The patch of target that the binder covers is mixed: one helix offers small and greasy side chains, a neighboring strand edge adds a positive charge, and nearby loops bring a proline and more greasy surface. The target is elongation factor Ts from a member of the Patescibacteria group, and the stretch used may be only one of its domains. In bacteria, this protein helps recycle elongation factor Tu during protein synthesis. The binder is a nanobody, a single antibody domain. No laboratory has tested any of this: the structures are computed, and each effect is judged by how well a structure prediction model scores the interface.

Target sequence: MTGRVYAYVHNGGQVGAMIAVMSETDFAAKSAEFEVLCKELCLQIASMNPKNIKALLKQAYIRDPKKTIAELIQEYSARFKEKIVVRALERFAVK

Starting nanobody sequence: EVQLVESGGGVVQPGGSLRLSCVASRIDVSTNAMAWYRQTPGNQRDWLATIALDAFLFYADSVKGRFTVSRDNAKNTVYLQMNSLRPEDTALYYCRDLNNGYWGQGTLVTVSS

Predicted starting complex, target first:
Amino acid sequence: MTGRVYAYVHNGGQVGAMIAVMSETDFAAKSAEFEVLCKELCLQIASMNPKNIKALLKQAYIRDPKKTIAELIQEYSARFKEKIVVRALERFAVK
Amino acid sequence: EVQLVESGGGVVQPGGSLRLSCVASRIDVSTNAMAWYRQTPGNQRDWLATIALDAFLFYADSVKGRFTVSRDNAKNTVYLQMNSLRPEDTALYYCRDLNNGYWGQGTLVTVSS
């Protein structure tokens, strides 16, 4: 599998997140749609502070709380016709 | 057990304002994402607004500019300030702990002449 790392720092520089997301191909990993997913996952991590990947996957998606983060990832996985997996996440906050 | 208790609902004229409160127990509203929803008869609960960590704020388009979510950490309470109320805002309003999925029992808001 391949993938990419993405990092997000919220305005004001007080909180941010980093994520590693895996895909089956470099075409998926380098696509604009994959980058959108990574950015949304980082926004979720920064705003919701999940304890670990398992907790992240169970959270209601902040921009559409009718679905979970697992369901959001599955939507992208279906669109790419590839397995997409979160490998690692970190959240940073100055407080 | 986590409990979420909404209050502040009532009858108000169109154009009026109300502030709803959601008092939480056994969770800390400062470390959880808290959201407001509403439900009209025969419909599913609609998401309205979320206050997340570090004061991240999210609003549904239908209420943006009229409703404001906030919290008071000392009182472990989340608020929904509703301004410029319309008859279509008549609903049962729920607060929800998004981290754990808990719901309150709701407070009724009626907007009518």
């Amino acid at each position: 599998m391949t993938g990419r790392v993405y990092a997000y720092v919220h305005n004001g520089g007080q909180v941010g997140a980093m994520i590693a997301v895996m895909s089956e191909t470099d075409f998926a990993a380098k696509s604009a749609e994959f980058e959108v997913l990574c950015k949304e996952l980082c926004l979720q991590i920064a705003s919701m502070n999940p304890k670990n990947i398992k907790a992240l996957l169970k959270q209601a998606y902040i921009r559409d709380p009718k679905k979970t983060i697992a369901e959001l990832i599955q939507e992208y996985s279906a669109r790419f016709k590839e397995k997409i997996v979160v490998r690692a996440l970190e959240r940073f906050a100055v407080k | 057990e986590v409990q979420l208790v909404e209050s502040g609902g009532g009858v108000v004229q169109p154009g009026g304002s109300l502030r709803l409160s959601c008092v939480a127990s056994r969770i800390d509203v400062s470390t959880n994402a808290m959201a407001w929803y509403r439900q009209t008869p025969g419909n599913q609960r609609d998401w309205l607004a979320t206050i997340a960590l570090d004061a991240f704020l999210f609003y549904a388009d239908s209420v943006k500019g009229r409703f404001t979510v906030s919290r008071d950490n000392a009182k472990n309470t989340v608020y929904l300030q509703m301004n410029s109320l319309r008859p279509e805002d008549t609903a049962l309003y729920y607060c929800r702990d998004l981290n754990n999925g808990y719901w309150g029992q709701g407070t009724l808001v009626t907007v009518s002449s």

Residues are counted sequentially along each chain, not by an antibody scheme. In the starting model, the second binding loop (CDR2) does most of the work. Binder Phe56 lies against the target's His10, Val15, Leu43, Ala46 and Ser47, while binder Leu53 pairs backbone to backbone with the target's Ser47. Binder Thr50 and Phe58 meet the target's Ile62, Trp47 meets Pro65, and Ala33, in the first loop (CDR1), meets Met48.

The first candidate carries the mutation Asp54Gly in CDR2. Asp54 touches the target's Val15 and forms a salt bridge with its Arg91. Computed binding goes up, and Gly54 is carried forward. The glycine only grazes the target's His10, Val15 and Arg91, so the contacts do not explain why losing a salt bridge helps.

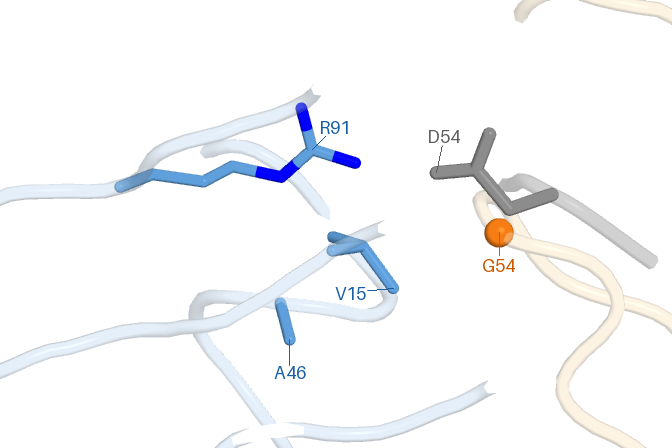
Close-up of Asp54Gly, with the old side chain in gray, the new one in orange and the target's Val15, Ala46 and Arg91 in blue. Here and below, any dashes link polar atoms that lie close in one sampled model; some don't hold up in repeat predictions, and the text doesn't count them.

Next comes Phe56Thr. The ring of Phe56 rests on the target's Tyr8, His10, Val15, Leu43, Ala46 and Ser47. This candidate is expected to be a weaker binder, and Phe56 stays. The model cannot place Thr56 reliably against the target; a small, polar side chain probably fills this broad, partly greasy area poorly.

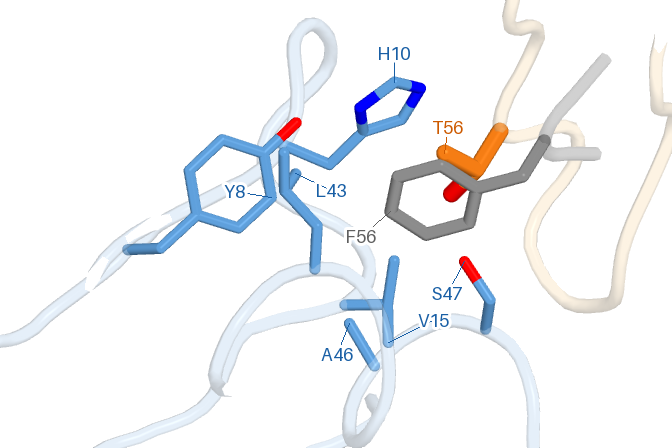
Close-up of Phe56Thr beside the target's Tyr8, His10, Val15, Leu43, Ala46 and Ser47.

Another candidate combines three CDR2 mutations: Leu53Phe, Gly54Lys and Phe58Met. Leu53 contacts the target's Ser47, Met48 and Asn49 and holds the backbone pairing with Ser47; Gly54 makes only slight contact; Phe58 covers the target's Ile62 and Arg63. Computed binding holds level, so none is kept. The whole pose shifts. Phe53 now touches the target's Ser47 and Arg91 without the backbone pairing, Lys54 lies along Lys95, and Met58 reaches His10 and Leu43. Binder Tyr37 gains a hydrogen bond to the backbone of the target's Ile62, while Ala33 loses Met48. Gains and losses may cancel, but the mixture cannot be pulled apart.

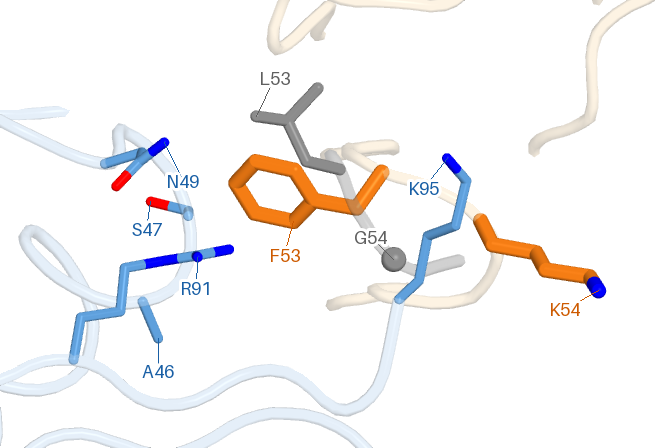
Close-up of Leu53Phe and Gly54Lys, the old binder laid onto the new pose, with the target's Ala46, Ser47, Asn49, Arg91 and Lys95.

Ala52Gly is tried alone on the best design so far. The small Ala52 side chain sits on the target's Ser47. There is no real change in computed binding, and Ala52 remains. Gly52 still grazes Ser47, which suggests that the lost methyl group matters little in this pose.

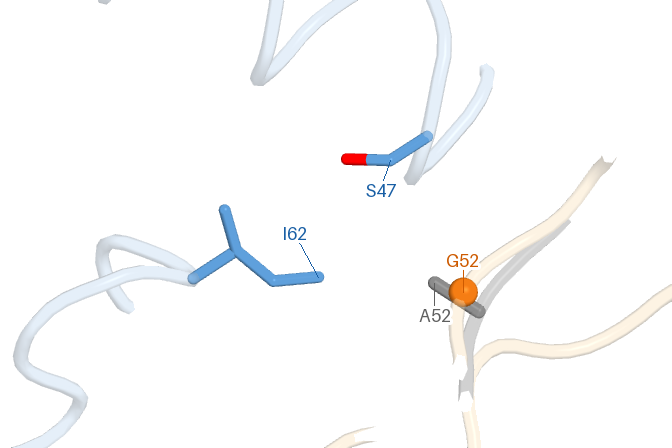
Close-up of Ala52Gly near the target's Ser47 and Ile62.

The following candidate joins Asn32Lys in CDR1 to Gly54Ala and Leu57Thr in CDR2. Neither Asn32 nor Leu57 has a lasting contact with the target, and Gly54 has only a light one. The prediction comes out about even, and the best design so far is unchanged. Lys32 and Thr57 still make no lasting contact, and Ala54 just brushes the target's Val15. With so little altered at the interface, a flat result is unsurprising.

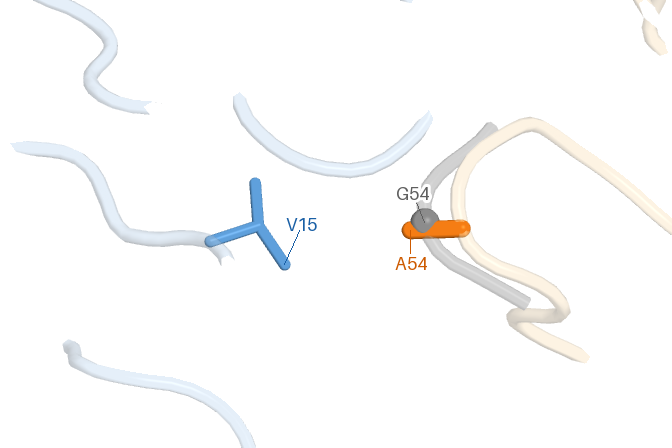
Close-up of Gly54Ala beside the target's Val15.

Three CDR2 mutations then arrive together: Ala52Gly, Leu53Ile and Phe56Tyr. Ala52 sits on the target's Ser47, Leu53 pairs with Ser47 and covers Met48 and Asn49, and Phe56 fills the area around His10, Val15 and Leu43. Computed binding goes up by a large margin, and all three are carried forward. The pose shifts. Tyr56 now lies against the target's Asn11, Gln14, Val15, Ala93 and Lys95, and its side chain hydrogen-bonds to the backbone of Gln14, Val94 and Lys95. Ile53 keeps the Ser47 pairing and adds a backbone hydrogen bond to Arg91. Binder Tyr37 bonds to the backbone of Ile62, and Trp47 moves from Pro65 to Ile62. Tyrosine's polar hydroxyl may help, but this candidate alone cannot divide the credit.

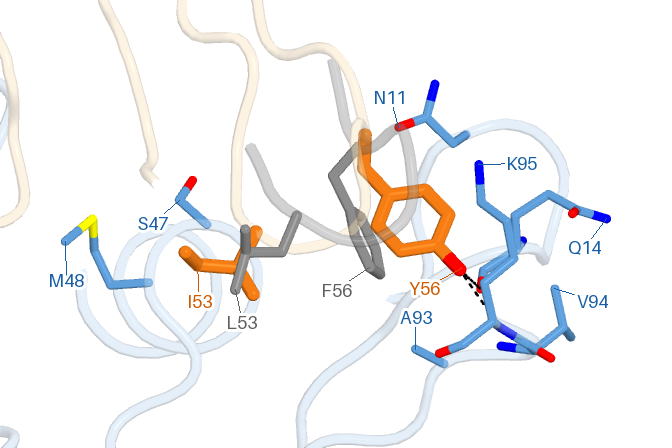
Close-up of Phe56Tyr and Leu53Ile, the old binder laid onto the new pose, with the target's Asn11, Gln14, Ser47, Met48, Ala93, Val94 and Lys95.

Tyr56Ile tests the new tyrosine, with its contacts to the target's Gln14, Val15, Ala93 and Lys95 and its hydrogen bonds to the strand backbone. The candidate is expected to be a weaker binder, and Tyr56 stays. Ile56 swings to the target's His10, Val15, Leu43 and Ala46, the area Phe56 used to fill, and binder Tyr37 loses its bond to Ile62. A likely reason is that isoleucine's side chain cannot hydrogen-bond.

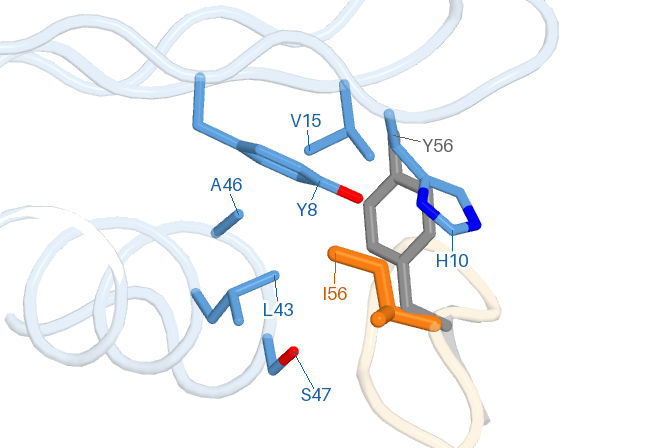
Close-up of Tyr56Ile, the old binder laid onto the new pose, with the target's Tyr8, His10, Val15, Leu43, Ala46 and Ser47.

In the third binding loop (CDR3), Arg96Ser replaces a long, charged side chain that lies against the target's Pro65. Computed binding stays about where it was, and Arg96 is retained. Ser96 has no lasting contact with the target, so the arginine's touch on Pro65 appears to contribute little.

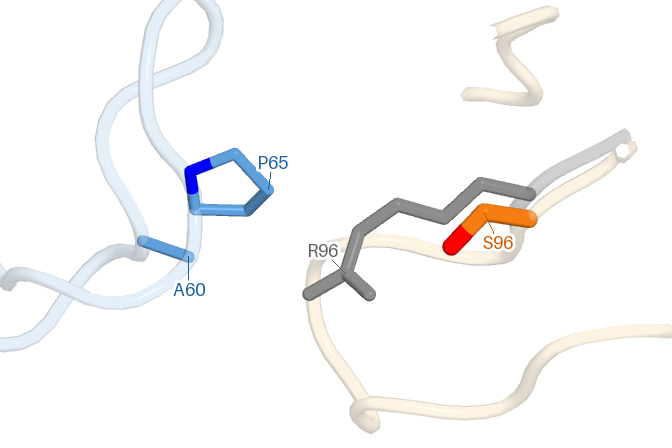
Close-up of Arg96Ser near the target's Ala60 and Pro65.

Phe58Gln comes next. Since the pose shifted, Phe58 has covered the target's His10, Ala46 and Ser47, part of the area that Phe56 once held. Computed binding goes down sharply, so Phe58 stays. Gln58 has no dependable position in the model; its polar amide is probably a poor stand-in for an aromatic ring here.

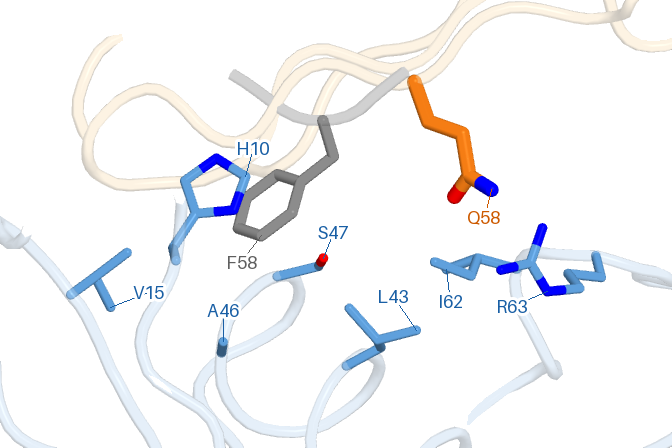
Close-up of Phe58Gln with the target's His10, Val15, Leu43, Ala46, Ser47, Ile62 and Arg63.

At the start of CDR2, Thr50Ile enlarges a residue that lightly touches the target's Ile62. The result is a drop in computed binding, and Thr50 is kept. Ile50 does gain contact with the target's Ser47 and Ile62, but binder Leu98 loses its own hold on Ile62. The added greasy bulk may be crowding out a better contact.

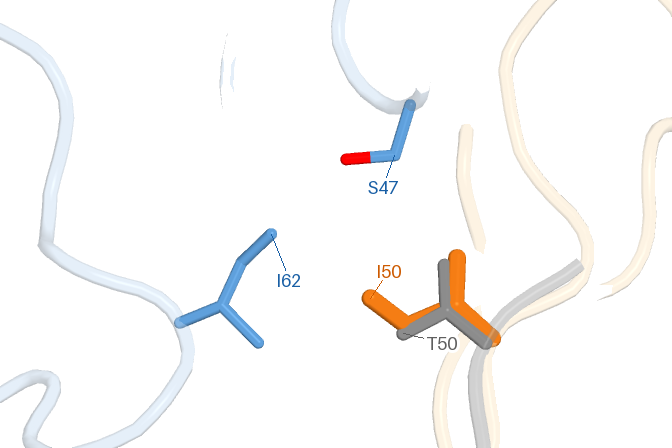
Close-up of Thr50Ile between the target's Ser47 and Ile62.

Thr31Lys, in CDR1, changes a residue with no lasting contact with the target. This candidate is expected to be a stronger binder, and Lys31 is carried forward. The lysine makes no lasting contact either, so the model offers no explanation at the interface.

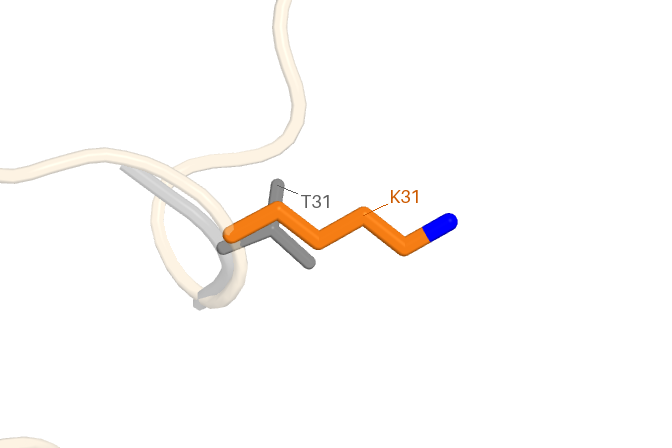
Close-up of Thr31Lys, where no target residue is close enough to be drawn.

With Ile53Leu, the mutation falls on a residue that covers the target's Met48 and Asn49 while its backbone bonds to Ser47 and Arg91. Computed binding goes down, and Ile53 remains. Leu53 keeps every one of those contacts, so they do not account for the loss; a subtle difference in side-chain shape is possible.

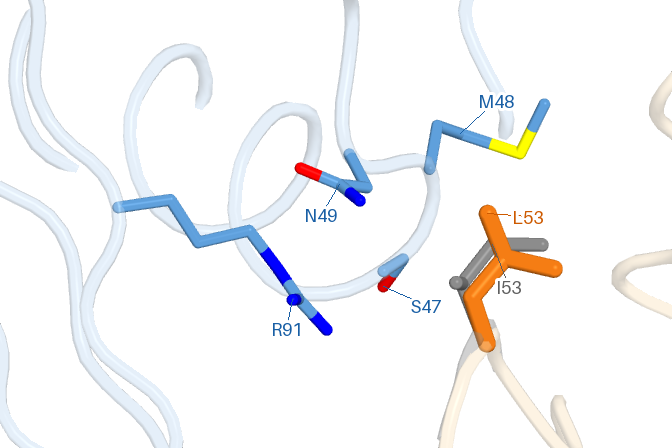
Close-up of Ile53Leu with the target's Ser47, Met48, Asn49 and Arg91.

Ile53Met probes the same spot, starting from the same contacts with the target's Ser47, Met48, Asn49 and Arg91. This time computed binding is essentially unchanged, and Ile53 is kept. Met53 also preserves every contact, which suggests that this flexible, greasy side chain fits about as well as isoleucine.

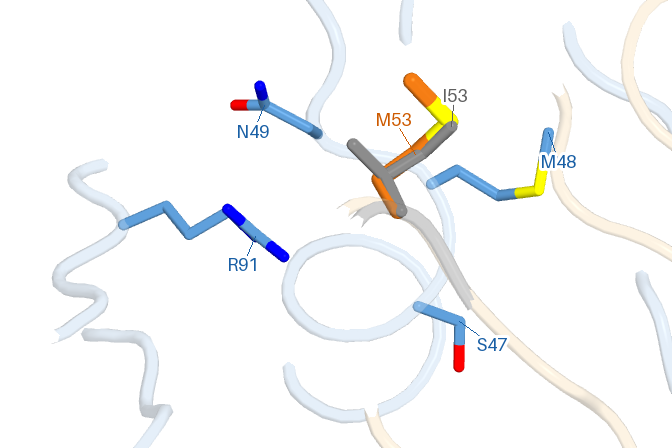
Close-up of Ile53Met with the target's Ser47, Met48, Asn49 and Arg91.

A further candidate combines Gly52Ser, Tyr56Asp and, in CDR3, Leu98Phe. Gly52 grazes the target's Ser47, Tyr56 holds the strand backbone, and Leu98 rests on Met48 and Ile62. It is expected to be a much weaker binder, and nothing is carried forward. Ser52 still only grazes Ser47, Asp56 touches just Val15, and Phe98 adds Ala60 to its contacts. Binder Ile53 loses its pairing with Ser47 and its hold on Met48 and Asn49. Which mutation does the damage cannot be told from this candidate.

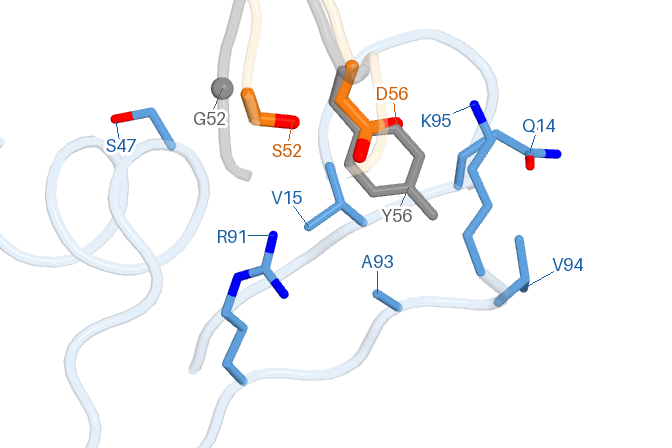
Close-up of Tyr56Asp and Gly52Ser with the target's Gln14, Val15, Ser47, Arg91, Ala93, Val94 and Lys95.

Leu98Ile is a quiet-looking swap at a residue that bridges the target's Met48 and Ile62. Computed binding falls a long way, and Leu98 stays. Ile98 still reaches Met48 but loses Ile62. Both side chains are greasy and equal in size, so the difference probably lies in shape.

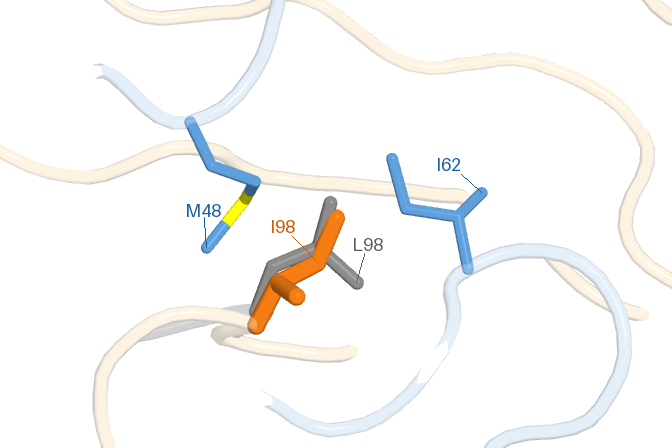
Close-up of Leu98Ile with the target's Met48 and Ile62.

Tyr56Asp is now tested by itself, again replacing the side chain that bonds to the backbone of the target's Gln14, Val94 and Lys95. Computed binding drops heavily, and Tyr56 is retained. Asp56 makes no lasting contact. The binder also loses backbone hydrogen bonds from Ile53 to Arg91 and from Gly54 to Lys95, along with Leu98's contact with Ile62. Aspartate is probably too short, and lacks the ring, to replace tyrosine.

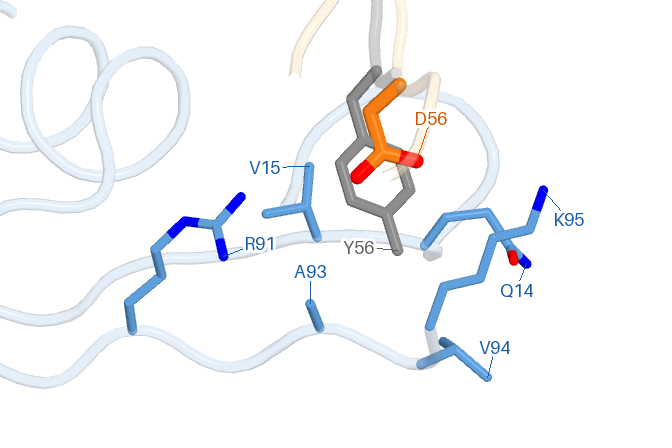
Close-up of Tyr56Asp with the target's Gln14, Val15, Arg91, Ala93, Val94 and Lys95.

Phe58Asn returns to the ring that covers the target's His10, Leu43, Ala46 and Ser47. The candidate is expected to bind far more weakly, and Phe58 stays. Asn58 only skims Leu43. Binder Tyr56 leans into the space, touching His10, Ala46 and Ser47, and gives up its bond to Gln14. A small, polar side chain seems unable to hold this area.

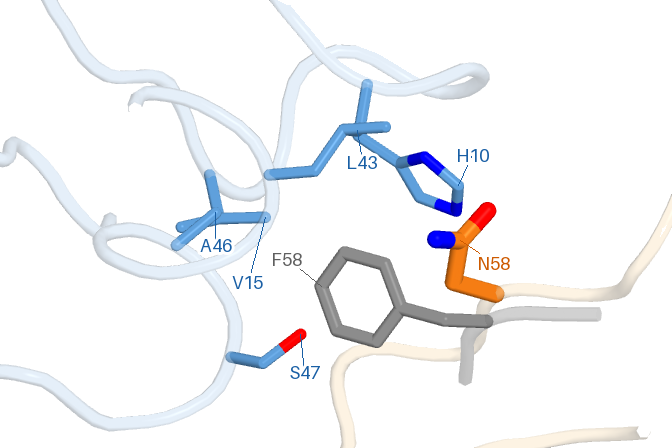
Close-up of Phe58Asn with the target's His10, Val15, Leu43, Ala46 and Ser47.

Tyr56Phe removes only the hydroxyl from the side chain that bonds to the backbone of the target's Gln14, Val94 and Lys95. Computed binding goes down by a wide margin, and Tyr56 is kept. Phe56 returns to the target's His10, Val15, Leu43, Ala46 and Ser47, the pose shifts, and Tyr37 loses Ile62 and Pro65. Since the ring remains, the hydroxyl's hydrogen bonds are the likely difference.

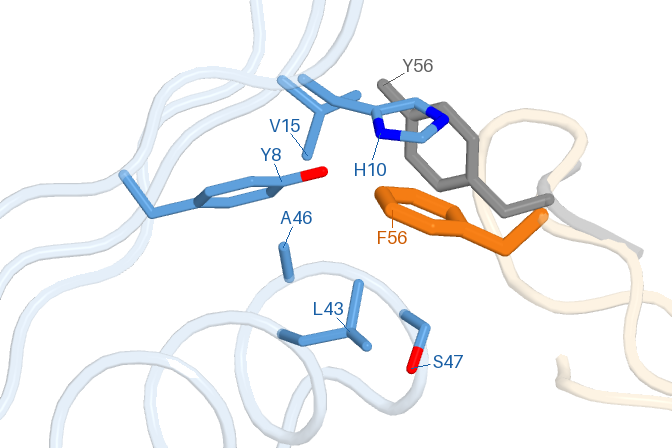
Close-up of Tyr56Phe, the old binder laid onto the new pose, with the target's Tyr8, His10, Val15, Leu43, Ala46 and Ser47.

The overall best design therefore carries Thr31Lys, Ala52Gly, Leu53Ile, Asp54Gly and Phe56Tyr, and is predicted to bind far better than the starting nanobody.

Final nanobody sequence: EVQLVESGGGVVQPGGSLRLSCVASRIDVSKNAMAWYRQTPGNQRDWLATIGIGAYLFYADSVKGRFTVSRDNAKNTVYLQMNSLRPEDTALYYCRDLNNGYWGQGTLVTVSS

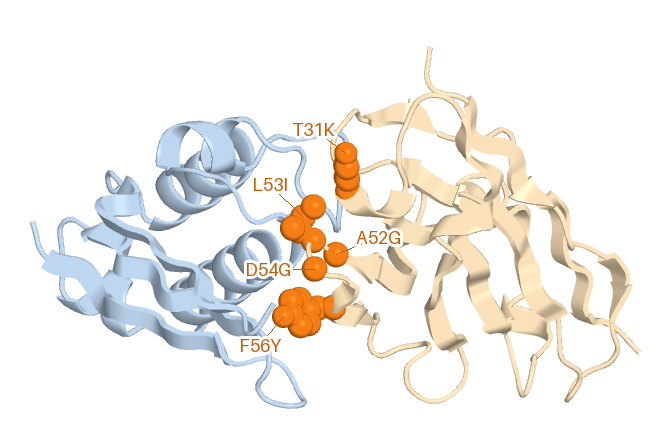
The whole final complex, with the target in pale blue, the binder in pale orange and the side chains that differ from the start as orange spheres.

For this target, the predictions favor a binder whose CDR2 holds both the strand edge and the helix. Position 56 wants tyrosine, an aromatic ring with a polar tip that can bond to the backbone of the target's Gln14, Val94 and Lys95; in this pose, phenylalanine, isoleucine and aspartate all lower computed binding. Position 58 wants a large aromatic side chain over His10, Leu43, Ala46 and Ser47, and the polar glutamine and asparagine both fail badly. Methionine there was tried only in a mixture, in an earlier pose.

Position 98 favors leucine, which reaches both Met48 and Ile62; isoleucine does not, and phenylalanine was never tested alone. Position 53 accepts isoleucine or methionine over leucine, though the contacts do not show why. Position 50 is better left as threonine than enlarged to isoleucine. At position 54, glycine is favored over aspartate, while lysine and alanine, each tested only in a mixture, brought no gain. Glycine at 52 is neutral by itself in the earlier pose, so its share in the large combined gain is unknown. Arginine at 96 looks dispensable, and the benefit of lysine at 31 remains unexplained.

Tyr37 and Trp47 also touch the target around Ile62, but neither was mutated, so their importance is only suggested. What the predictions warn against most clearly is losing the tyrosine hydroxyl at 56, placing small or polar side chains at 58, and assuming that a similar greasy residue will do at 98.